The starting design was an 83-residue helical minibinder, modelled against the toxin component of a toxin-antitoxin system from Actinomycetes. All structures and changes in binding described here came from computation, and none was measured.

The target sequence, possibly a single domain of the toxin: MLTKVNKVEVKESAYKHGVSTIDLLHAVNTPIDVFPMDGYRIVIGAGTDGTLLEIGIRNQVIFHAMKARPKYLRRKR

The starting binder sequence: PRDFSEKEIDDIVDELVEIMKDGYGFLDALEVAARAAKKMTSKSRVEFFNKLFKKDPKAAKELLSVFVDIFQDPNLIAVARAN

Predicted structure:
């Protein structure tokens, strides 16, 4: 089963805003920025078409994905 | 960590409901909720989620599914099972 080669798990909640598995994995694997949070992180990265995505992830589990909101573009920590 | 008062919990619940009302605020809500819960006892976390479930069960379910992983608190697992 091909999913065993990729150790990243994607929760059903991550699909709530219509981001595909391929696009969210691309974004996580090619991050533009990472914001550490309390027990998780927010990754900003591009989908396969260049659309910027904001990804909620803890360890190897993606639990949220949507089109990146302006607040994460050029945001300082 | 400390016990939070009923008013403190109510204020946080109201803020989260407002943040999540348009459907796009989950990560903002999670940031607020996680920061607050970090300061709470397990008892206060349970009270918080019980009130959130009453007010916005969809929001509560979404937040709690992440919180059980973040805090590894058996009382939060019990709340998730009950709802």
């Amino acid at each position: 089963m091909l999913t065993k080669v990729n150790k990243v798990e994607v929760k059903e909640s991550a699909y709530k805003h219509g981001v595909s598995t391929i696009d969210l994995l691309h974004a996580v694997n090619t991050p533009i920025d990472v914001f550490p949070m309390d027990g998780y992180r927010i990754v900003i990265g591009a989908g396969t078409d260049g659309t910027l995505l904001e990804i909620g992830i803890r360890n190897q589990v993606i639990f949220h994905a949507m089109k990146a909101r302006p607040k994460y573009l050029r945001r300082k920590r | 960590p400390r016990d939070f008062s009923e008013k403190e919990i109510d204020d946080i619940v109201d803020e989260l409901v407002e943040i999540m009302k348009d459907g796009y605020g989950f990560l903002d809500a999670l940031e607020v909720a996680a920061r607050a819960a970090k300061k709470m006892t397990s008892k206060s976390r349970v009270e918080f989620f019980n009130k959130l479930f009453k007010k916005d069960p969809k929001a509560a379910k979404e937040l709690l599914s992440v919180f059980v992983d973040i805090f590894q608190d058996p009382n939060l697992i019990a709340v998730a099972r009950a709802n």

The binder met the target with its second and fourth helices and the loop before helix 2. At the centre, binder residues F26, L27, L30 and V66 lay against a patch formed by target residues Y40, I42, E54, F63 and H64, most of them in strands. In the loop, G23 and Y24 reached target H17, with Y24 also resting on M66. Binder E31 sat by target M37 and Y40, and binder I70 by target G39. Salt bridges surrounded this core, joining binder D28 to target R69 and K71, binder K38 to target D38, binder E62 to target K16, and binder D69 to target K11. This design was the first template, meaning the best design so far, from which a variant was made and against which it was judged.

The first variant carried S65F, in helix 4, and its predicted binding was weaker. The serine had formed a backbone hydrogen bond with target K11. Phenylalanine exchanged this for packing against target K11, V61 and F63, and the nearby salt bridge from binder D69 to K11 disappeared. The added nonpolar contact apparently did not repay the polar interactions lost around that lysine.

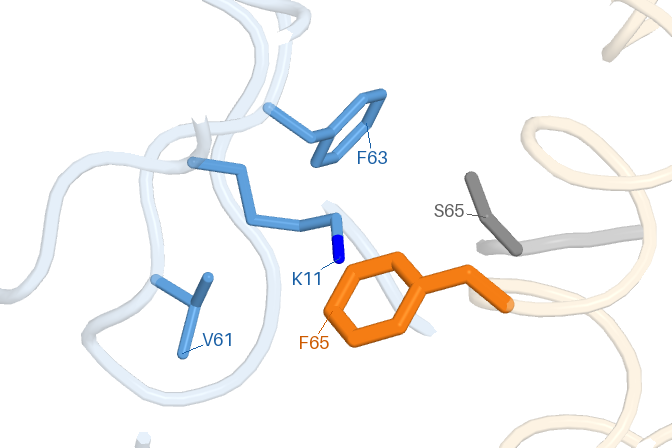
S65F is shown with target K11, V61 and F63, the old side chain in gray, the new one in orange and the target's residues in blue. Here and below, any dashes link polar atoms that lie close in one sampled model; the text counts only contacts that most of the models share.

G23P, in the loop before helix 2, left predicted binding about the same. Proline kept the backbone hydrogen bond that glycine had made with target H17. Since proline restricts the backbone far more than glycine does, the loop probably already had a shape that could accommodate it. The template stayed as it was.

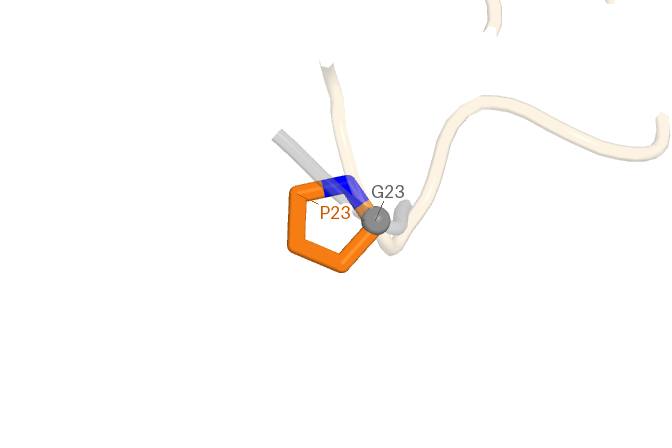
G23P is shown close up, with no target residue near enough to be drawn.

The combination of D28S, A34K, R35K and V66A was predicted to diminish binding greatly. In the template, D28 paired with target R69 and K71, V66 lay on target F63, and A34 and R35 only grazed the target near D38. The variant could not be placed reliably, so its contacts were unknown. Losing the acidic charge and trimming a core side chain are both plausible causes, but the effects of the four substitutions could not be separated.

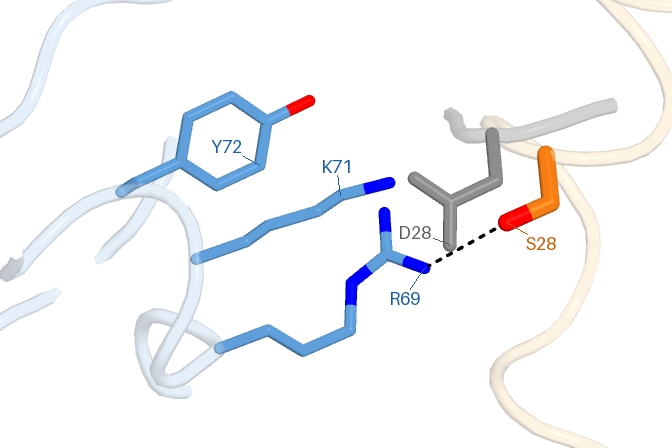
D28S is shown beside target R69, K71 and Y72.

With D28E, A34V and E62F, predicted binding was much weaker, and no dependable bound arrangement emerged. Glutamate retained the charge at position 28, although its extra length may have suited target R69 and K71 less well. Phenylalanine at 62 could not reproduce the salt bridge to target K16, while valine enlarged a residue at the fringe of the interface. Disturbed charge pairing is a reasonable but unproven explanation.

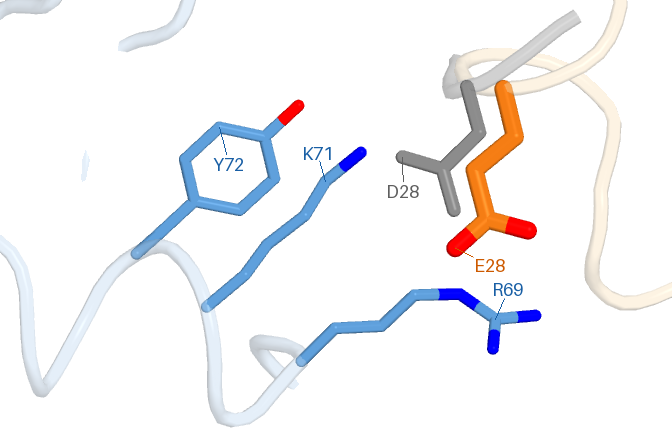
D28E appears with target R69, K71 and Y72.

Next came Y24L, G25Q, E31Y and D69S, which together were predicted to diminish binding sharply. They altered several edges of the interface at once: the loop facing target H17, M66 and R69, the helix 2 contact with target M37 and Y40, and the helix 4 contact with target K11 and R58. The binder's position became uncertain. Removing an aromatic ring at one edge and a negative charge at another may have contributed.

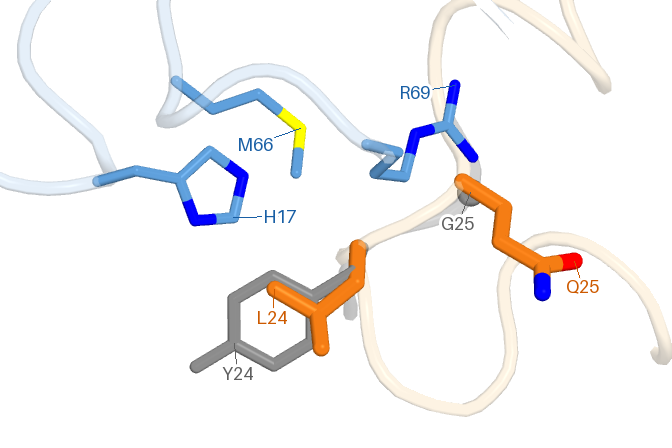
Y24L and G25Q are overlaid on the template's pose, near target H17, M66 and R69.

Y24W, made alone, gave much weaker predicted binding. Tryptophan rested on target H17 and M66 just as tyrosine had, so the contacts did not explain the loss. Its larger ring system or the missing hydroxyl might have mattered. Even an exchange between aromatic residues that keeps the same neighbours can be costly in a prediction.

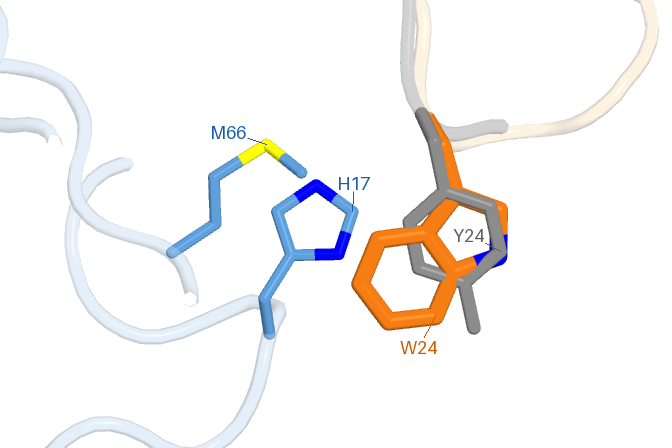
Y24W is shown against target H17 and M66.

A variant with E6D, A34V and D69E was predicted to boost binding. Position 6, in helix 1, had no lasting contact with the target in either form, and V34 only brushed target D38, although binder K38, a helical turn away, now packed against that aspartate. E69 kept the backbone hydrogen bond and packing with target R58 but lost the salt bridge to K11. A closer fit around D38 might account for the gain, though no substitution was isolated. All three were carried forward in the new template.

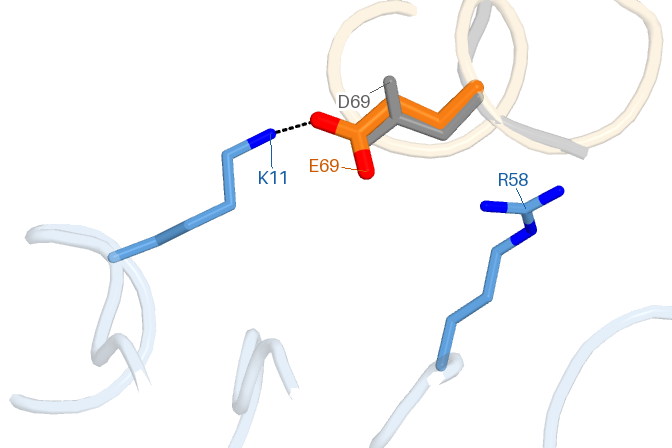
D69E is shown with target K11 and R58.

On that template, I77E in helix 5 made predicted binding stronger. Neither isoleucine nor glutamate touched the target consistently, and the new contact appeared elsewhere, between binder L27 and target F63. The effect therefore seems indirect. Replacing a hydrophobic side chain with an acidic one could alter overall charge or how the helices settle, but the contacts did not establish a mechanism. E77 joined the template.

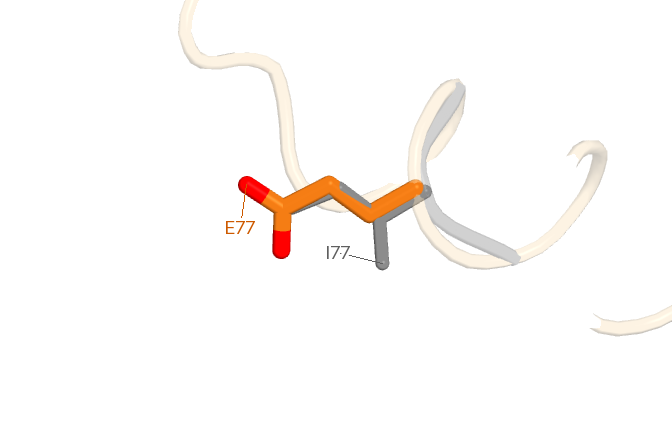
I77E is shown with no target residue within drawing distance.

K38Y, V66F and E69W together were predicted to diminish binding greatly. Each put a large aromatic ring where a different kind of residue had been engaged: K38 with target D38, V66 with target F63, and E69 with target R58. No trustworthy pose was found. Tyrosine could not supply lysine's positive charge, and the two bulkier residues on helix 4 may have crowded the target surface.

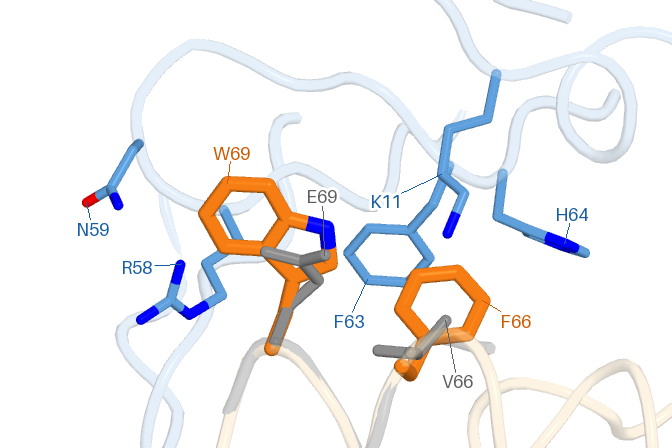
E69W and V66F are superimposed on the template's pose, with target K11, R58, N59, F63 and H64.

For Y24V, L27P and L30V, predicted binding was far weaker. Y24 had covered target H17 and M66, L27 had reached target I42, E54, F63 and H64, and L30 had lain against target Y40 and F63. The new contacts could not be resolved. Valine has less reach than either residue it replaced, and proline lacks both leucine's length and a backbone amide hydrogen, so the set probably hollowed out the core and may have distorted helix 2.

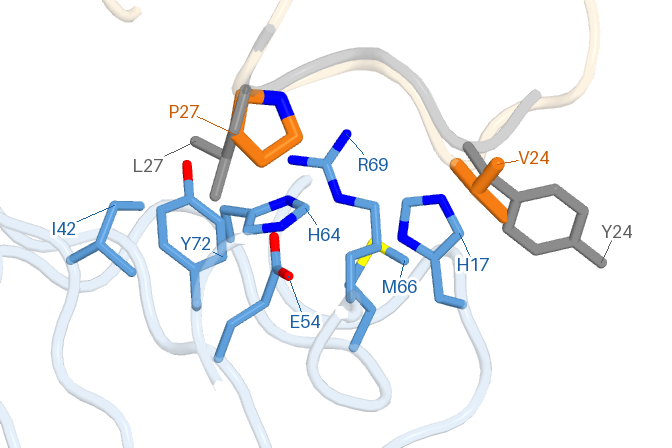
L27P and Y24V are shown among target H17, I42, E54, H64, M66, R69 and Y72.

The substitutions F26G, K38A, E69D and I70Q were predicted to diminish binding by a wide margin, and they left the binder without a well-defined placement. Glycine removed the ring that had met target F63 and H64, and alanine removed the charge paired with target D38. Glutamine made the contact with target G39 and Y40 more polar, while E69D simply restored the starting residue. Lost packing and charge pairing seem likely causes, in unknown proportions.

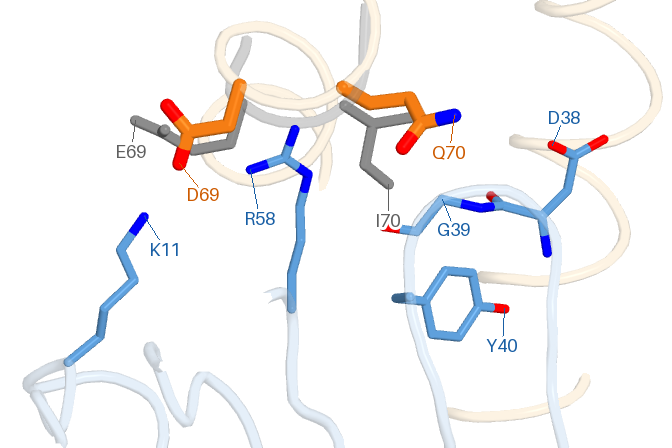
I70Q and E69D are laid over the template's pose, beside target K11, D38, G39, Y40 and R58.

Another variant combined L27R, V34P, E62D and I70D, and its predicted binding was much weaker. With no reliable complex to inspect, only the old contacts offered clues. Arginine and aspartate brought charges to positions 27 and 70, where nonpolar side chains had packed, and burying a charge is costly unless a partner is well placed. Proline could also have broken helix 2, and the shorter acid at 62 may have struggled to reach target K16.

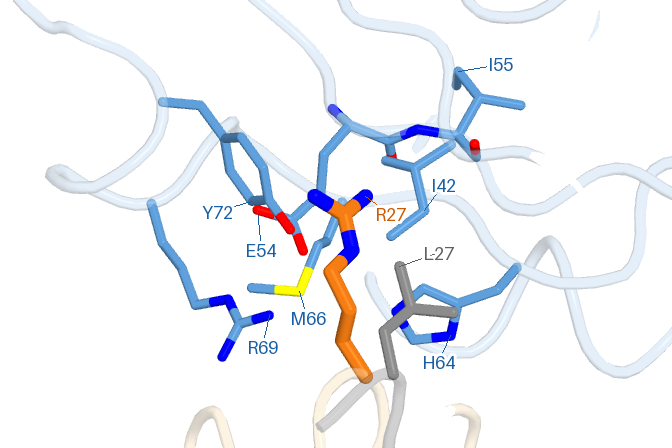
L27R is overlaid on the template's pose, among target I42, E54, I55, H64, M66, R69 and Y72.

E31M, S65T and V66A were jointly predicted to diminish binding steeply. The original residues had contacted target M37, K11 and F63, respectively, and the variant had no convincing bound position. V66A had now appeared in two variants with large predicted losses, which suggested that alanine was too small to cover F63. Both had carried other substitutions, however, so this remained a suspicion.

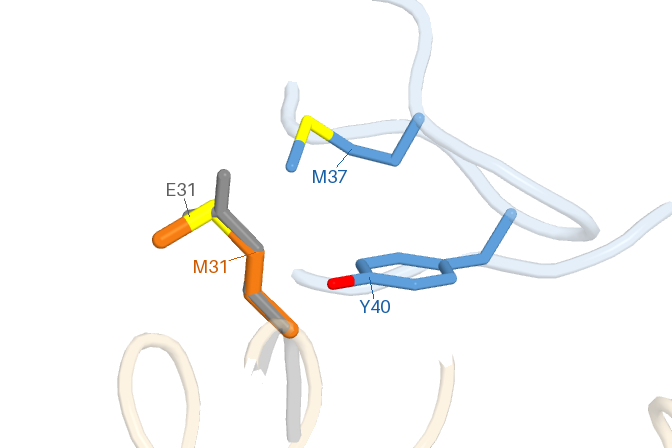
E31M is set on the template's pose, next to target M37 and Y40.

With P1M, R2K, A36K and E69D, predicted binding was stronger. The two N-terminal positions and position 36 in helix 2 made no persistent target contact before or after. Aspartate at 69 regained the salt bridge to target K11 and kept the backbone hydrogen bond to R58, though it no longer packed on that arginine. Binder E62 also gained contact with target S13. The restored bridge is a tempting explanation, but the other three substitutions could have contributed. This variant became the template.

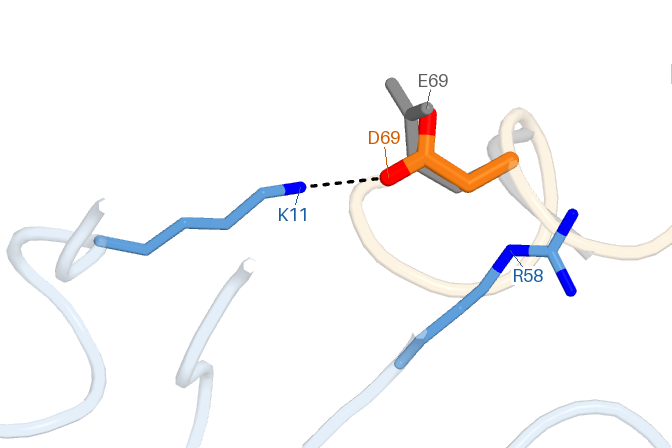
E69D appears alongside target K11 and R58.

G23P, G25A and V68A were predicted to leave binding essentially unchanged. Proline again preserved the backbone hydrogen bond to target H17, alanine at 25 skimmed target R69 as glycine had, and position 68 stayed out of steady contact. Binder E62 lost its contact with target S13 at no evident net cost. These substitutions appeared tolerable, but they were not kept.

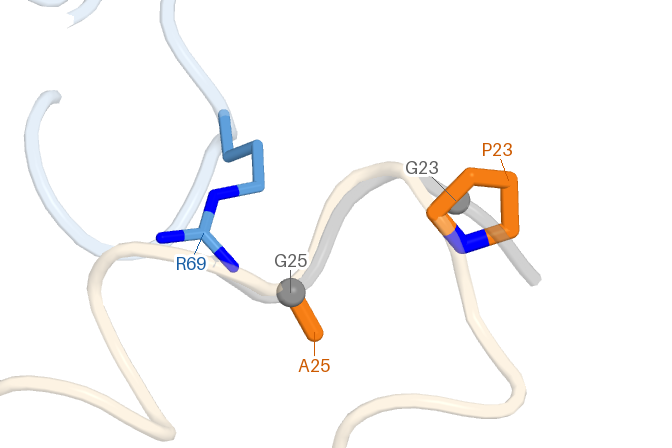
G23P and G25A are shown near target R69.

The single substitution F26I, in helix 2, made predicted binding far weaker. Phenylalanine had packed against both target F63 and H64, whereas isoleucine reached only H64. Binder S65 also lost its backbone hydrogen bond to target K11, and E62 its contact with target S13. New contacts from binder L27 to target Y72 and from binder I70 to target R58 did not compensate. Hydrophobicity alone was evidently insufficient here, and the site seems to need the reach and flat face of a ring.

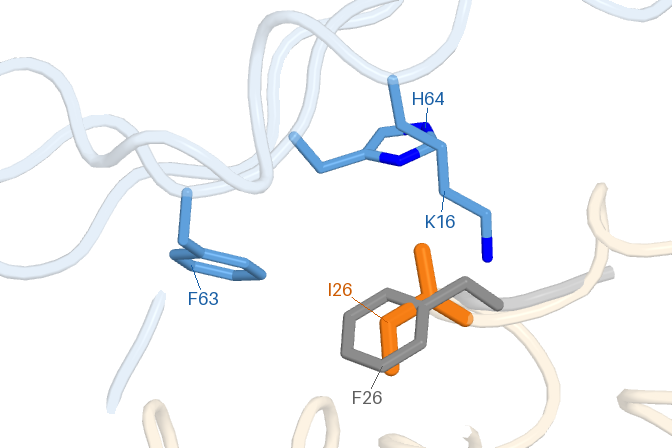
F26I is shown with target K16, F63 and H64.

For G25A, F48L and D69E, predicted binding was about level with the template, which was retained. A25 stayed at the margin by target R69, and position 48 in helix 3 had no stable target contact. This time E69 held the salt bridge to target K11 while also hydrogen bonding and packing with R58. Binder I70 gained packing on target Y40, and E62 lost packing on target S13 and K16. Taken with the earlier exchanges at 69, this suggested that either acid could serve.

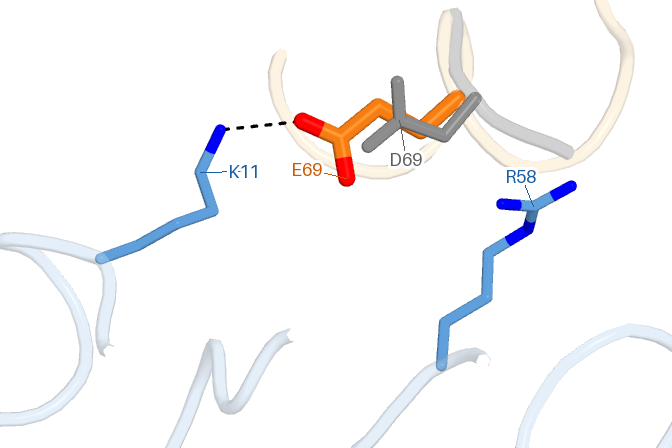
D69E is drawn beside target K11 and R58.

R35K, in helix 2, was predicted to make little difference to binding and was not adopted. Both side chains were positively charged, and neither engaged the target steadily. Although the template had since changed, this made R35K an unlikely cause of the large predicted loss seen when it accompanied D28S, A34K and V66A.

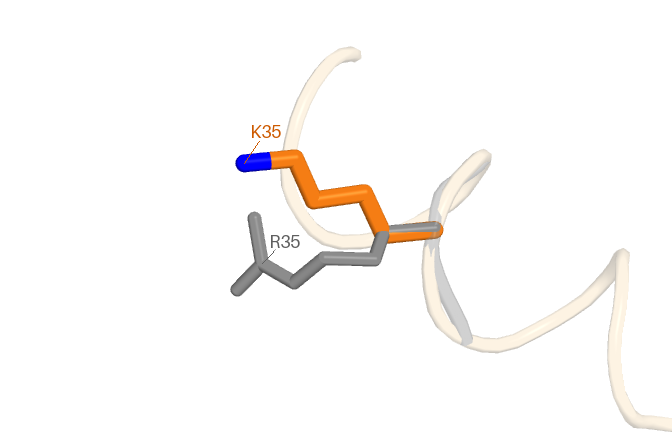
R35K is shown in close-up, with no target residue close enough to include.

The best design overall was the one produced by P1M, R2K, A36K and E69D, with this sequence: MKDFSDKEIDDIVDELVEIMKDGYGFLDALEVAVRKAKKMTSKSRVEFFNKLFKKDPKAAKELLSVFVDIFQDPNLEAVARAN

Its predicted binding was far stronger than that of the starting design, and its interface was modelled with confidence. It differed from the start by P1M, R2K, E6D, A34V, A36K and I77E, position 69 having returned to aspartate. Of the changed residues, only V34 contacted the target steadily, at D38. The central side chains were all preserved, and direct contacts explained little of the predicted gain.

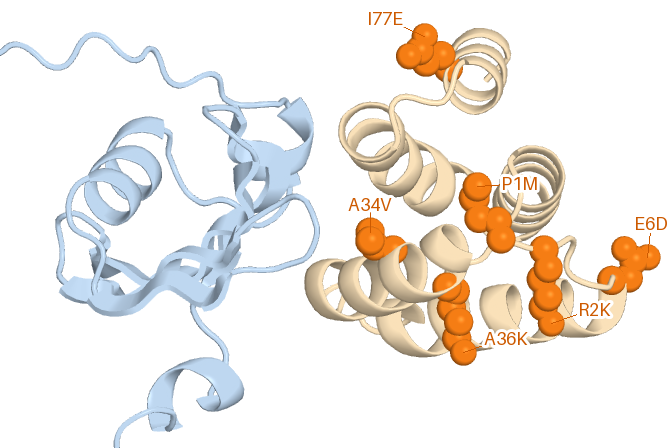
The whole final complex is shown with the target in pale blue, the binder in pale orange and the side chains that differ from the start as orange spheres.

Against this target, the predictions favored a binder that covered the patch around target F63 and H64 with closely fitted nonpolar side chains: phenylalanine at 26, leucines at 27 and 30, and valine at 66. Beside these sat isoleucine at 70 and a tyrosine at 24 facing target H17 and M66. The evidence was clearest for F26 and Y24, where single substitutions caused large predicted losses, while the others were changed only in groups. Around the rim, the favored designs kept complementary charges: D28 for target R69 and K71, K38 for target D38, E62 for target K16, and either acid at 69 for target K11 and R58, with a small polar serine at 65. The predictions disfavored variants that shrank or charged the core, put proline into helix 2, or replaced polar rim residues with bulky aromatics. They left the most room for change at loop positions 23 and 25, at the fringe around position 34, and away from the interface.